The binder covers a largely hydrophobic surface of a glycosyltransferase from the Bacillus cereus group, formed by an exposed strand edge and the strand and helices around it. The target sequence may represent only part of the enzyme.

Target: MITISLCMIVKNEEHTLDRCLQSVKGIPDEIIILDTGSIDRTKEIAKKWTNQVYNFKWIHDFSAARNEAFRHATMDYIFWLEMIF

Starting design, a 75-residue minibinder: SNPNSSKVRMELMPKKEVSEAVKKLLEGIGEKLEKGPEALAEFLEEQEKKATSEEERQIIEIYKVLLKLALEFNQ

Predicted complex (target, then binder):
Amino acid sequence: MITISLCMIVKNEEHTLDRCLQSVKGIPDEIIILDTGSIDRTKEIAKKWTNQVYNFKWIHDFSAARNEAFRHATMDYIFWLEMIF
Amino acid sequence: SNPNSSKVRMELMPKKEVSEAVKKLLEGIGEKLEKGPEALAEFLEEQEKKATSEEERQIIEIYKVLLKLALEFNQ
Repeated sequence: MITISLCMIVKNEEHTLDRCLQSVKGIPDEIIILDTGSIDRTKEIAKKWTNQVYNFKWIHDFSAARNEAFRHATMDYIFWLEMIF
Repeated sequence: SNPNSSKVRMELMPKKEVSEAVKKLLEGIGEKLEKGPEALAEFLEEQEKKATSEEERQIIEIYKVLLKLALEFNQ
């Protein structure tokens, strides 16, 4: 049996985040959200799913964001998910 | 990038050493991802029939969910 850390980068996803997390519900053992500067209800929504909601200043470098998520993740696999709209 | 590409980017990455069978599965998934969702879906069905470990079967199921998610957000 494998264990999964879901890692997401989000910004201003108040209309989509809950639906996305519902779609993968039951798969992750751990959820890590990196918020890159939301000004809407995104962080409020994220916090109902996990207490691992971190502010991350976006510097146009997905490697840096992935490294930050890796630092927080404690499970066997990292399930990396980013929403591009 | 291609404006018709996925609006959701996804990847399952091991944090620890994995078996050769799992490595080959993940490599094959990566190859089929480049070819598109239909190719990946077909590959996952084929690999499910051949899987010899629970780890392989769980990875396959996770990617089936990822495909569904990608299709949902690309409509």

The binder's first strand pairs with the target through backbone hydrogen bonds to target Ile78, Trp80 and Glu82. Its third helix lies across target Ile2, Ile4, Cys20, Ile27, Tyr77 and Phe79. All structures and binding outcomes here are computer predictions, not measurements. Each variant is made from the best design so far, called the reference, and its replacements are carried forward only if it improves on that design.

Would exchanging the reference for the p.Met10His variant improve predicted binding?

Result: No, it is a setback. In the binder's strand, Met10 only grazes target Trp80 and Leu81, whereas histidine rests against Leu81. Binder Lys15 gains contact with target Asp76, but binder Lys7 loses its backbone hydrogen bond to target Ile84. A polar ring may be a poor match for this greasy stretch.

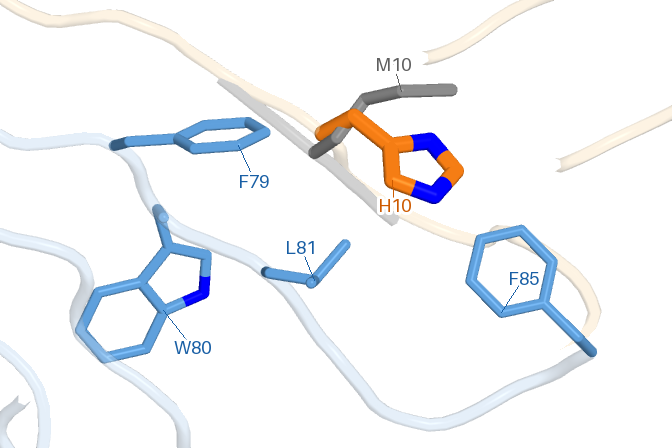
The p.Met10His site, with the old side chain gray, the new one orange, and target Phe79, Trp80, Leu81 and Phe85 blue. Only one of the repeated predictions is pictured each time, with dashes for its possible hydrogen bonds; the text counts only contacts that most of the models share.

After p.Leu69Trp, is the binder expected to hold the target more or less tightly?

Result: Apparently neither. Leu69, on the binder's third helix, touches target Ser23, while tryptophan reaches target Cys20, Leu81 and Met83 instead. There seems to be room for a large ring, but no net reward.

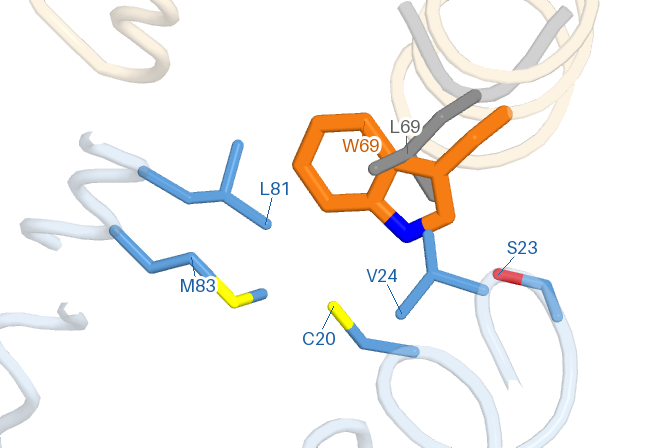
The p.Leu69Trp replacement among target Cys20, Ser23, Leu81 and Met83.

If p.Lys16His were the only difference from the reference, would modelled binding remain the same?

Result: Yes, about the same. Either side chain in this binder loop lies against target Asp76, which binder Lys15 now also leans on. A full positive charge at position 16 appears unnecessary.

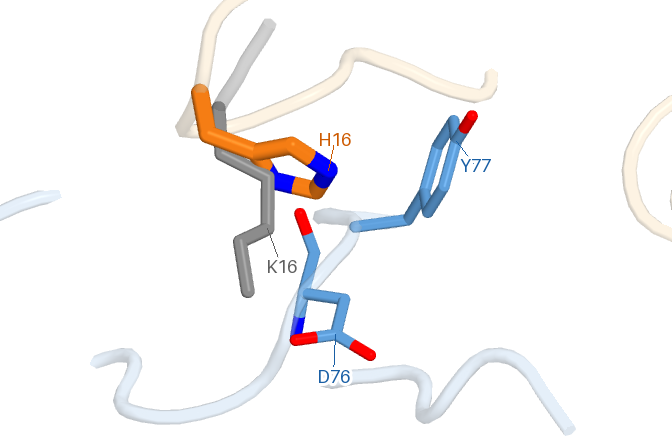
The p.Lys16His replacement beside target Asp76 and Tyr77.

What is the verdict on p.Leu12Met/p.Leu66Phe?

Result: Very favourable; predicted binding rises sharply, and this variant becomes the reference. In the binder's strand, Met12 keeps leucine's contacts with target Tyr77 and Phe79. On the third helix, Leu66 meets only target Phe79, whereas Phe66 settles among target Leu6, Val24, Phe79 and Leu81. Binder Val18 also gains target Tyr77, and binder Ile62 and Tyr63 gain target Phe79, although binder Met13 leaves target Arg66. The aromatic ring plausibly fills a hydrophobic hollow between the target's helix and strands, but the two replacements arrive together, so neither can take sole credit.

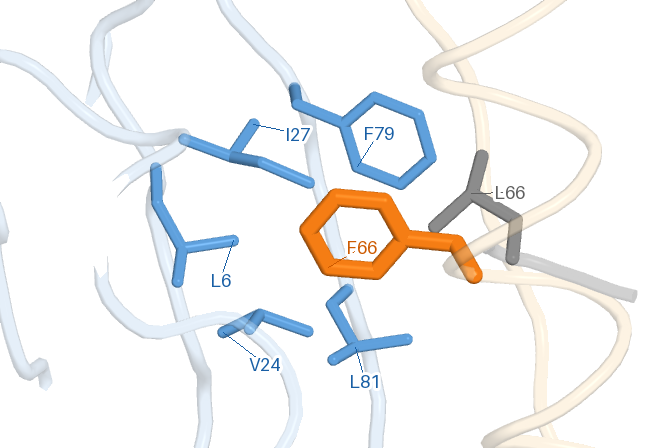
The p.Leu66Phe replacement among target Leu6, Val24, Ile27, Phe79 and Leu81.

Would adopting p.Ser6Met/p.Met12Val improve computed binding?

Result: No, it is a large setback. Binder loop residue Ser6 has no stable partner, and methionine there merely brushes target Ile84. Val12 still meets target Tyr77 and Phe79, but its strand neighbour Met10 loses contact with Phe79. A short, branched side chain may fill position 12 less well, though its effect cannot be separated from that of Met6.

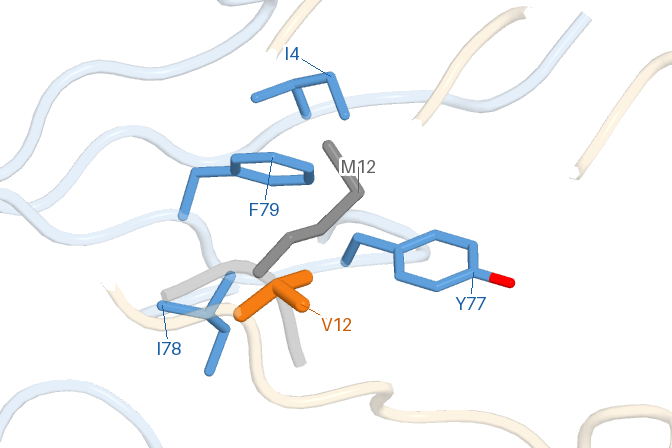
The p.Met12Val replacement with target Ile4, Tyr77, Ile78 and Phe79.

After p.Met13Glu/p.Ala39Glu, is predicted binding tighter or looser?

Result: It looks unchanged. Binder Glu13 keeps methionine's contact with target Phe70 and the backbone bond to target Ile78. It gives up packing against Ile78 but forms a salt bridge to target Arg66 and a hydrogen bond to target Trp80, which binder Glu11 now also rests against. Polar gains may offset the hydrophobic loss. Position 39, on the binder's second helix, stays clear of the target.

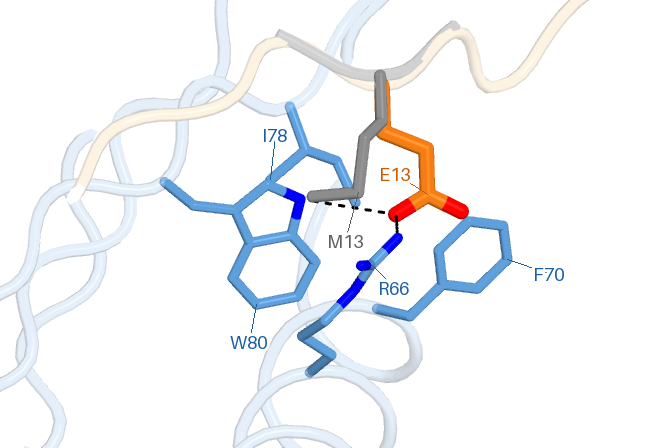
The p.Met13Glu replacement with target Arg66, Phe70, Ile78 and Trp80.

With p.Lys7Arg as the only difference, would predicted binding hold steady?

Result: Yes, roughly. Binder loop residue Lys7 only skims target Ile84, and arginine finds no lasting partner. Binder Arg9 picks up target Phe62, without evident benefit.

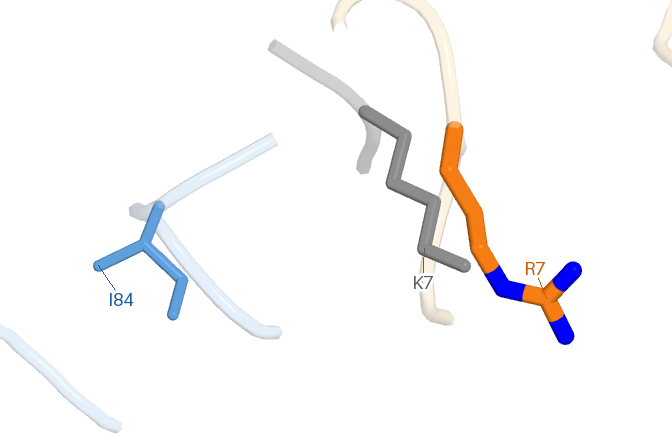
The p.Lys7Arg replacement and target Ile84.

How should p.Gly30Glu be judged?

Result: Neutral; computed binding is flat. Neither residue at this position on the binder's first helix makes a steady contact with the target, which probably explains why the added charge matters little.

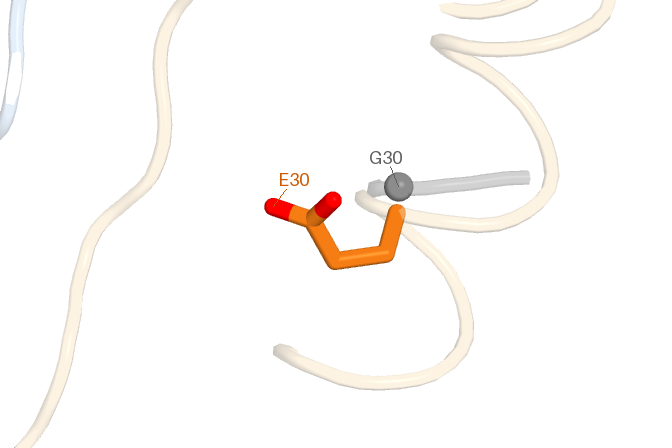
The p.Gly30Glu site, with no target residue near enough to draw.

Would the p.Met12Tyr/p.Met13Glu variant be an improvement on the reference?

Result: No, predicted binding falls steeply. Binder Tyr12 still touches target Tyr77 and Phe79, and binder Glu13 again trades packing against target Ile78 for a salt bridge to target Arg66. Elsewhere, binder Met10, Ile59 and Ile62 lose target Phe79, Tyr77 and Ile2, respectively. Since Glu13 is tolerated in an earlier variant, suspicion falls on tyrosine, whose rigid bulk may prise the surrounding side chains away.

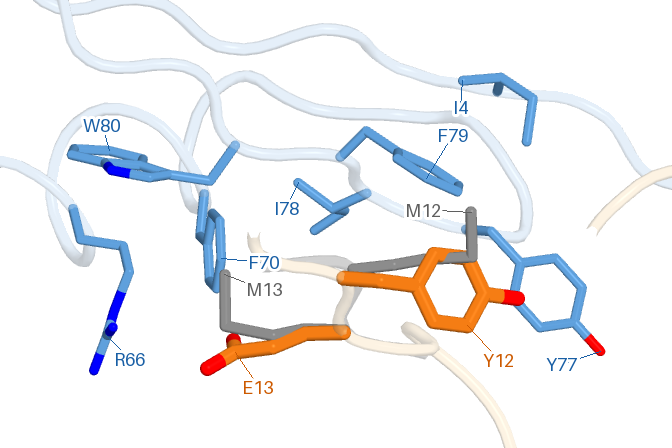
The p.Met12Tyr/p.Met13Glu replacements with target Arg66, Phe70, Tyr77, Ile78 and Phe79.

After p.Met10Lys, does the modelled binder grip more or less firmly?

Result: Much less firmly, it seems. Lysine keeps this strand position's contact with target Phe79, but brings a charge to a hydrophobic surface, where shedding water is probably costly. Binder Arg9 also loses its salt bridge to target Glu82 and sits near the like charge of target Arg66, while binder Leu69 leaves target Cys20. Together with the histidine variant, this suggests that position 10 prefers a nonpolar side chain.

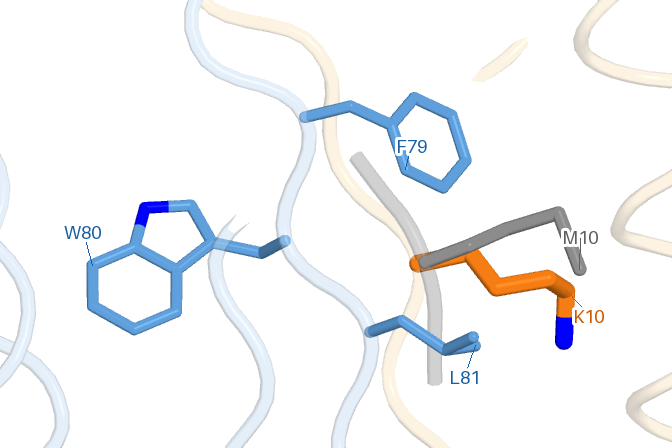
The p.Met10Lys replacement beside target Phe79, Trp80 and Leu81.

If p.Lys16Glu alone were introduced, would expected binding stay the same?

Result: Yes, more or less. Binder Lys16 lies against target Asp76 and Tyr77, and glutamate keeps neither contact. Binder Val18 also loses Tyr77, while binder Met10 gains target Leu81 and binder Met13 gains target Arg66. Tolerance of a reversed charge suggests that this loop side chain contributes little.

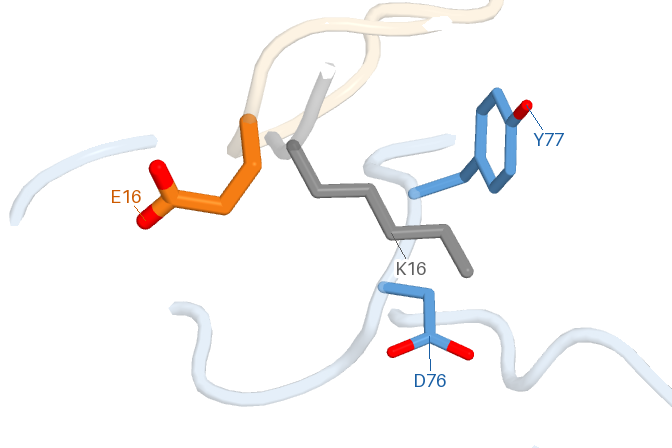
The p.Lys16Glu replacement with target Asp76 and Tyr77.

What verdict does p.Glu11Gly earn?

Result: Favourable; predicted binding goes up, and this variant becomes the reference. Glycine gives up the binder strand's salt bridge to target Arg66 but preserves the backbone bond to target Trp80. Binder Met10 gains target Leu81, and Val22 on the binder's first helix gains target Tyr77. Glycine usually destabilizes strands, yet here its flexibility may let nearby hydrophobic groups settle closer, outweighing the lost charge pair.

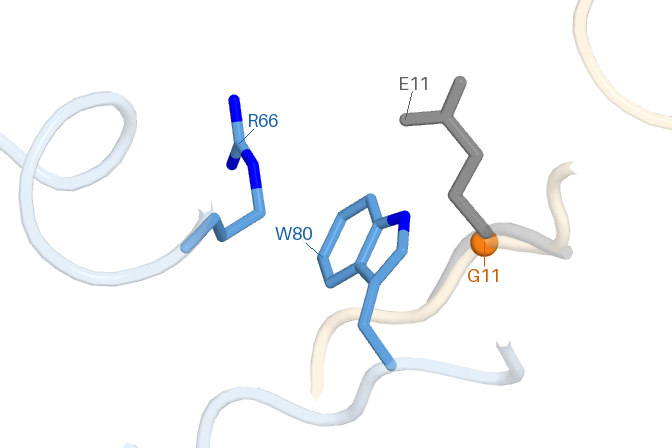
The p.Glu11Gly replacement beside target Arg66 and Trp80.

Would switching to p.Lys15Arg/p.Gly30Gln improve modelled binding?

Result: No, it is a sideways move. In the binder's loop, Arg15 retains lysine's contacts with target Ala73, Asp76 and Ile78 and adds hydrogen bonds to the backbone of target Thr74 and Met75. Such bonds may do little more than replace bonds to water. Binder position 30 again has no partner.

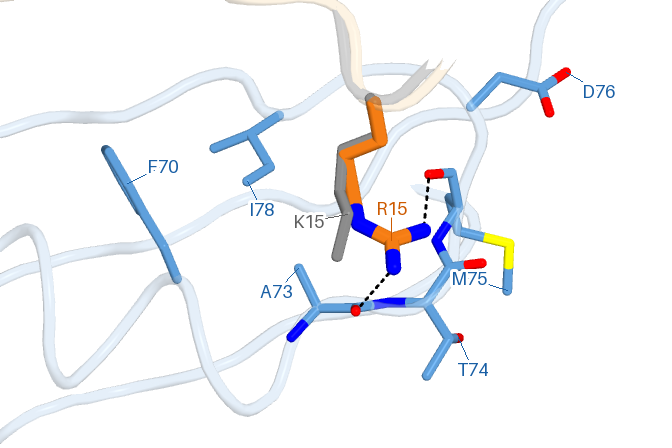
The p.Lys15Arg replacement with target Ala73, Thr74, Met75, Asp76 and Ile78.

After p.Val65Ile, is computed binding stronger or weaker?

Result: Weaker, it seems. Both side chains, on the binder's third helix, rest against target Ile27, and binder Lys15 gains target Phe70. These contacts do not explain the decline.

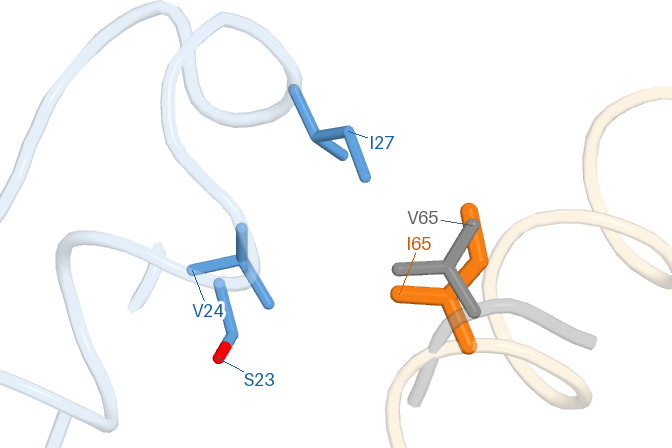
The p.Val65Ile replacement near target Ser23, Val24 and Ile27.

If a variant differed only by p.Val18Trp/p.Ile62Val, would predicted binding remain the same?

Result: No, it would decrease greatly. Binder loop residue Val18 touches target Tyr77, but tryptophan finds no stable seat. On the third helix, shortening Ile62 to valine keeps target Ile4 and Phe79 while losing target Ile2 and Ile27. Binder Lys16 also leaves target Asp76. Both replacements remove hydrophobic contact, so either or both could be responsible.

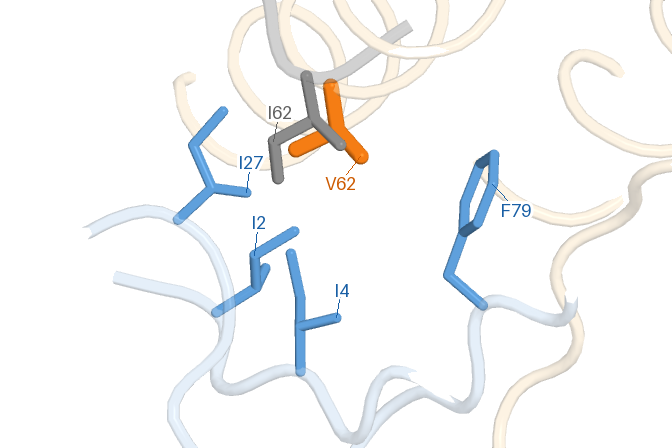
The p.Ile62Val replacement among target Ile2, Ile4, Ile27 and Phe79.

What is the verdict on p.Lys7Arg/p.Tyr63Asn?

Result: Neutral; modelled binding is level. Binder Arg7 keeps the backbone bond to target Ile84 and adds contact with target Phe85. On the third helix, Asn63 touches target Phe79 as tyrosine does, while binder Met10 loses target Leu81. The ring at position 63 looks dispensable, unless the two replacements offset each other.

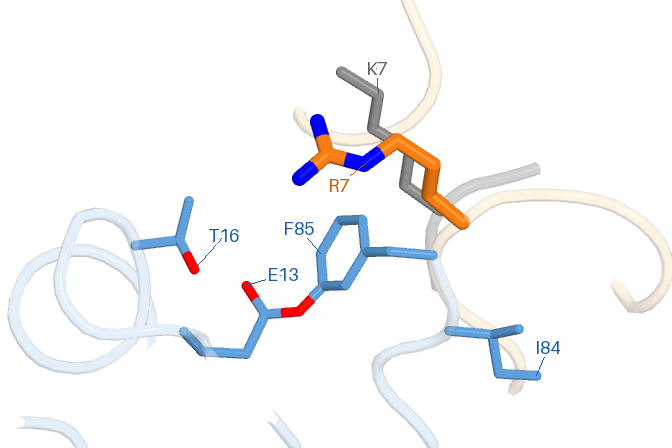
The p.Lys7Arg replacement with target Glu13, Thr16, Ile84 and Phe85.

Would trading the reference for p.Gln58Leu/p.Phe73Ala improve expected binding?

Result: No, it is a step back. Both positions lie on the binder's third helix. Leu58 still touches target Met1 and Ile2 but cannot make glutamine's hydrogen bond to the Ile2 backbone. Ala73 loses phenylalanine's contacts with target Cys20 and Met83. Binder Ile62 also leaves target Ile2, while binder Val8 gains target Leu81. The helix seems less well anchored at both ends, though each replacement's share is unknown.

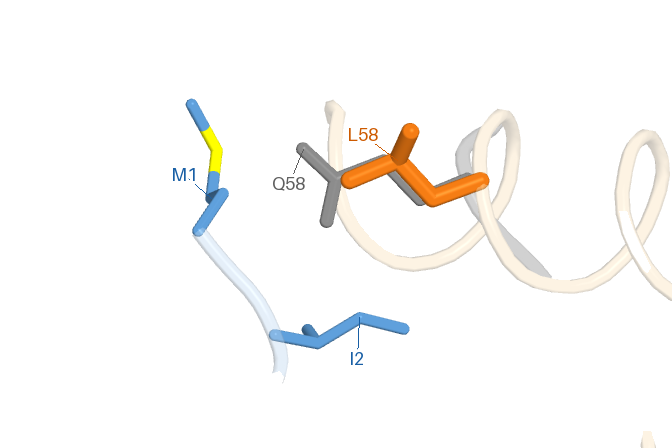
The p.Gln58Leu replacement beside target Met1 and Ile2.

After p.Lys7Arg alone on the present reference, is predicted binding tighter or looser?

Result: Apparently neither. Binder Arg7 lacks lysine's backbone bond to target Ile84 and only grazes target Glu82, Met83 and Ile84, while binder Val8 gains target Leu81. Arginine's contacts vary between variants with little consequence, suggesting a loosely held edge of the interface.

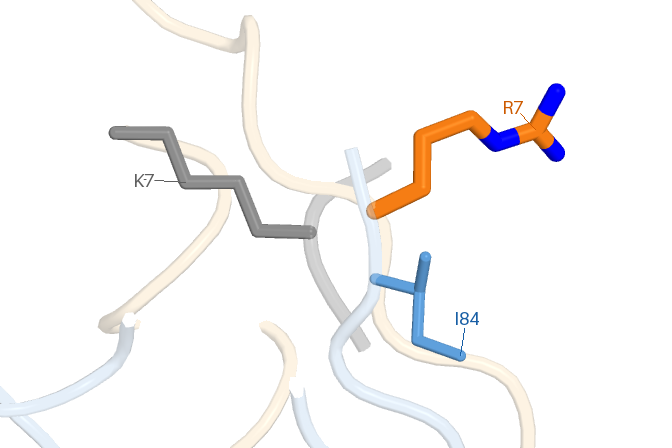
The p.Lys7Arg replacement near target Ile84.

The best design overall carries p.Glu11Gly/p.Leu12Met/p.Leu66Phe. It is predicted to bind far better than the starting design, and its interface is modelled with confidence.

Final design: SNPNSSKVRMGMMPKKEVSEAVKKLLEGIGEKLEKGPEALAEFLEEQEKKATSEEERQIIEIYKVFLKLALEFNQ

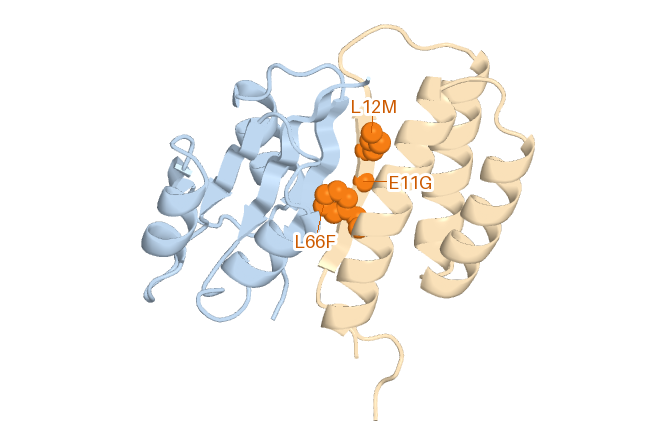
The whole final complex, with the target pale blue, the binder pale orange and the side chains that differ from the start as orange spheres.

The predictions favour a binder that pairs its backbone with the target's strand edge, from Asp76 to Ile84, and covers the hydrophobic surface around target Tyr77, Phe79 and Leu81. In the binder's strand, they favour flexible, nonpolar methionines at 10 and 12, with glycine rather than glutamate between them. On the third helix, they favour Phe66, in company with Met12, reaching towards target Leu6 and Val24. Valine is preferred to isoleucine at binder position 65. Paired replacements also argue, less directly, for keeping the binder's compact Val18, hydrogen-bonding Gln58, aliphatic Ile62 and aromatic Phe73.

Binder positions 7, 13, 15, 16, 30, 39, 63 and 69 each tolerate change in at least one variant, and added polar contacts there bring no predicted gain. The things to avoid are polar or charged side chains at binder position 10, probably valine or tyrosine at 12, and trimming the helix side chains that reach target Ile2, Ile27, Cys20 and Met83.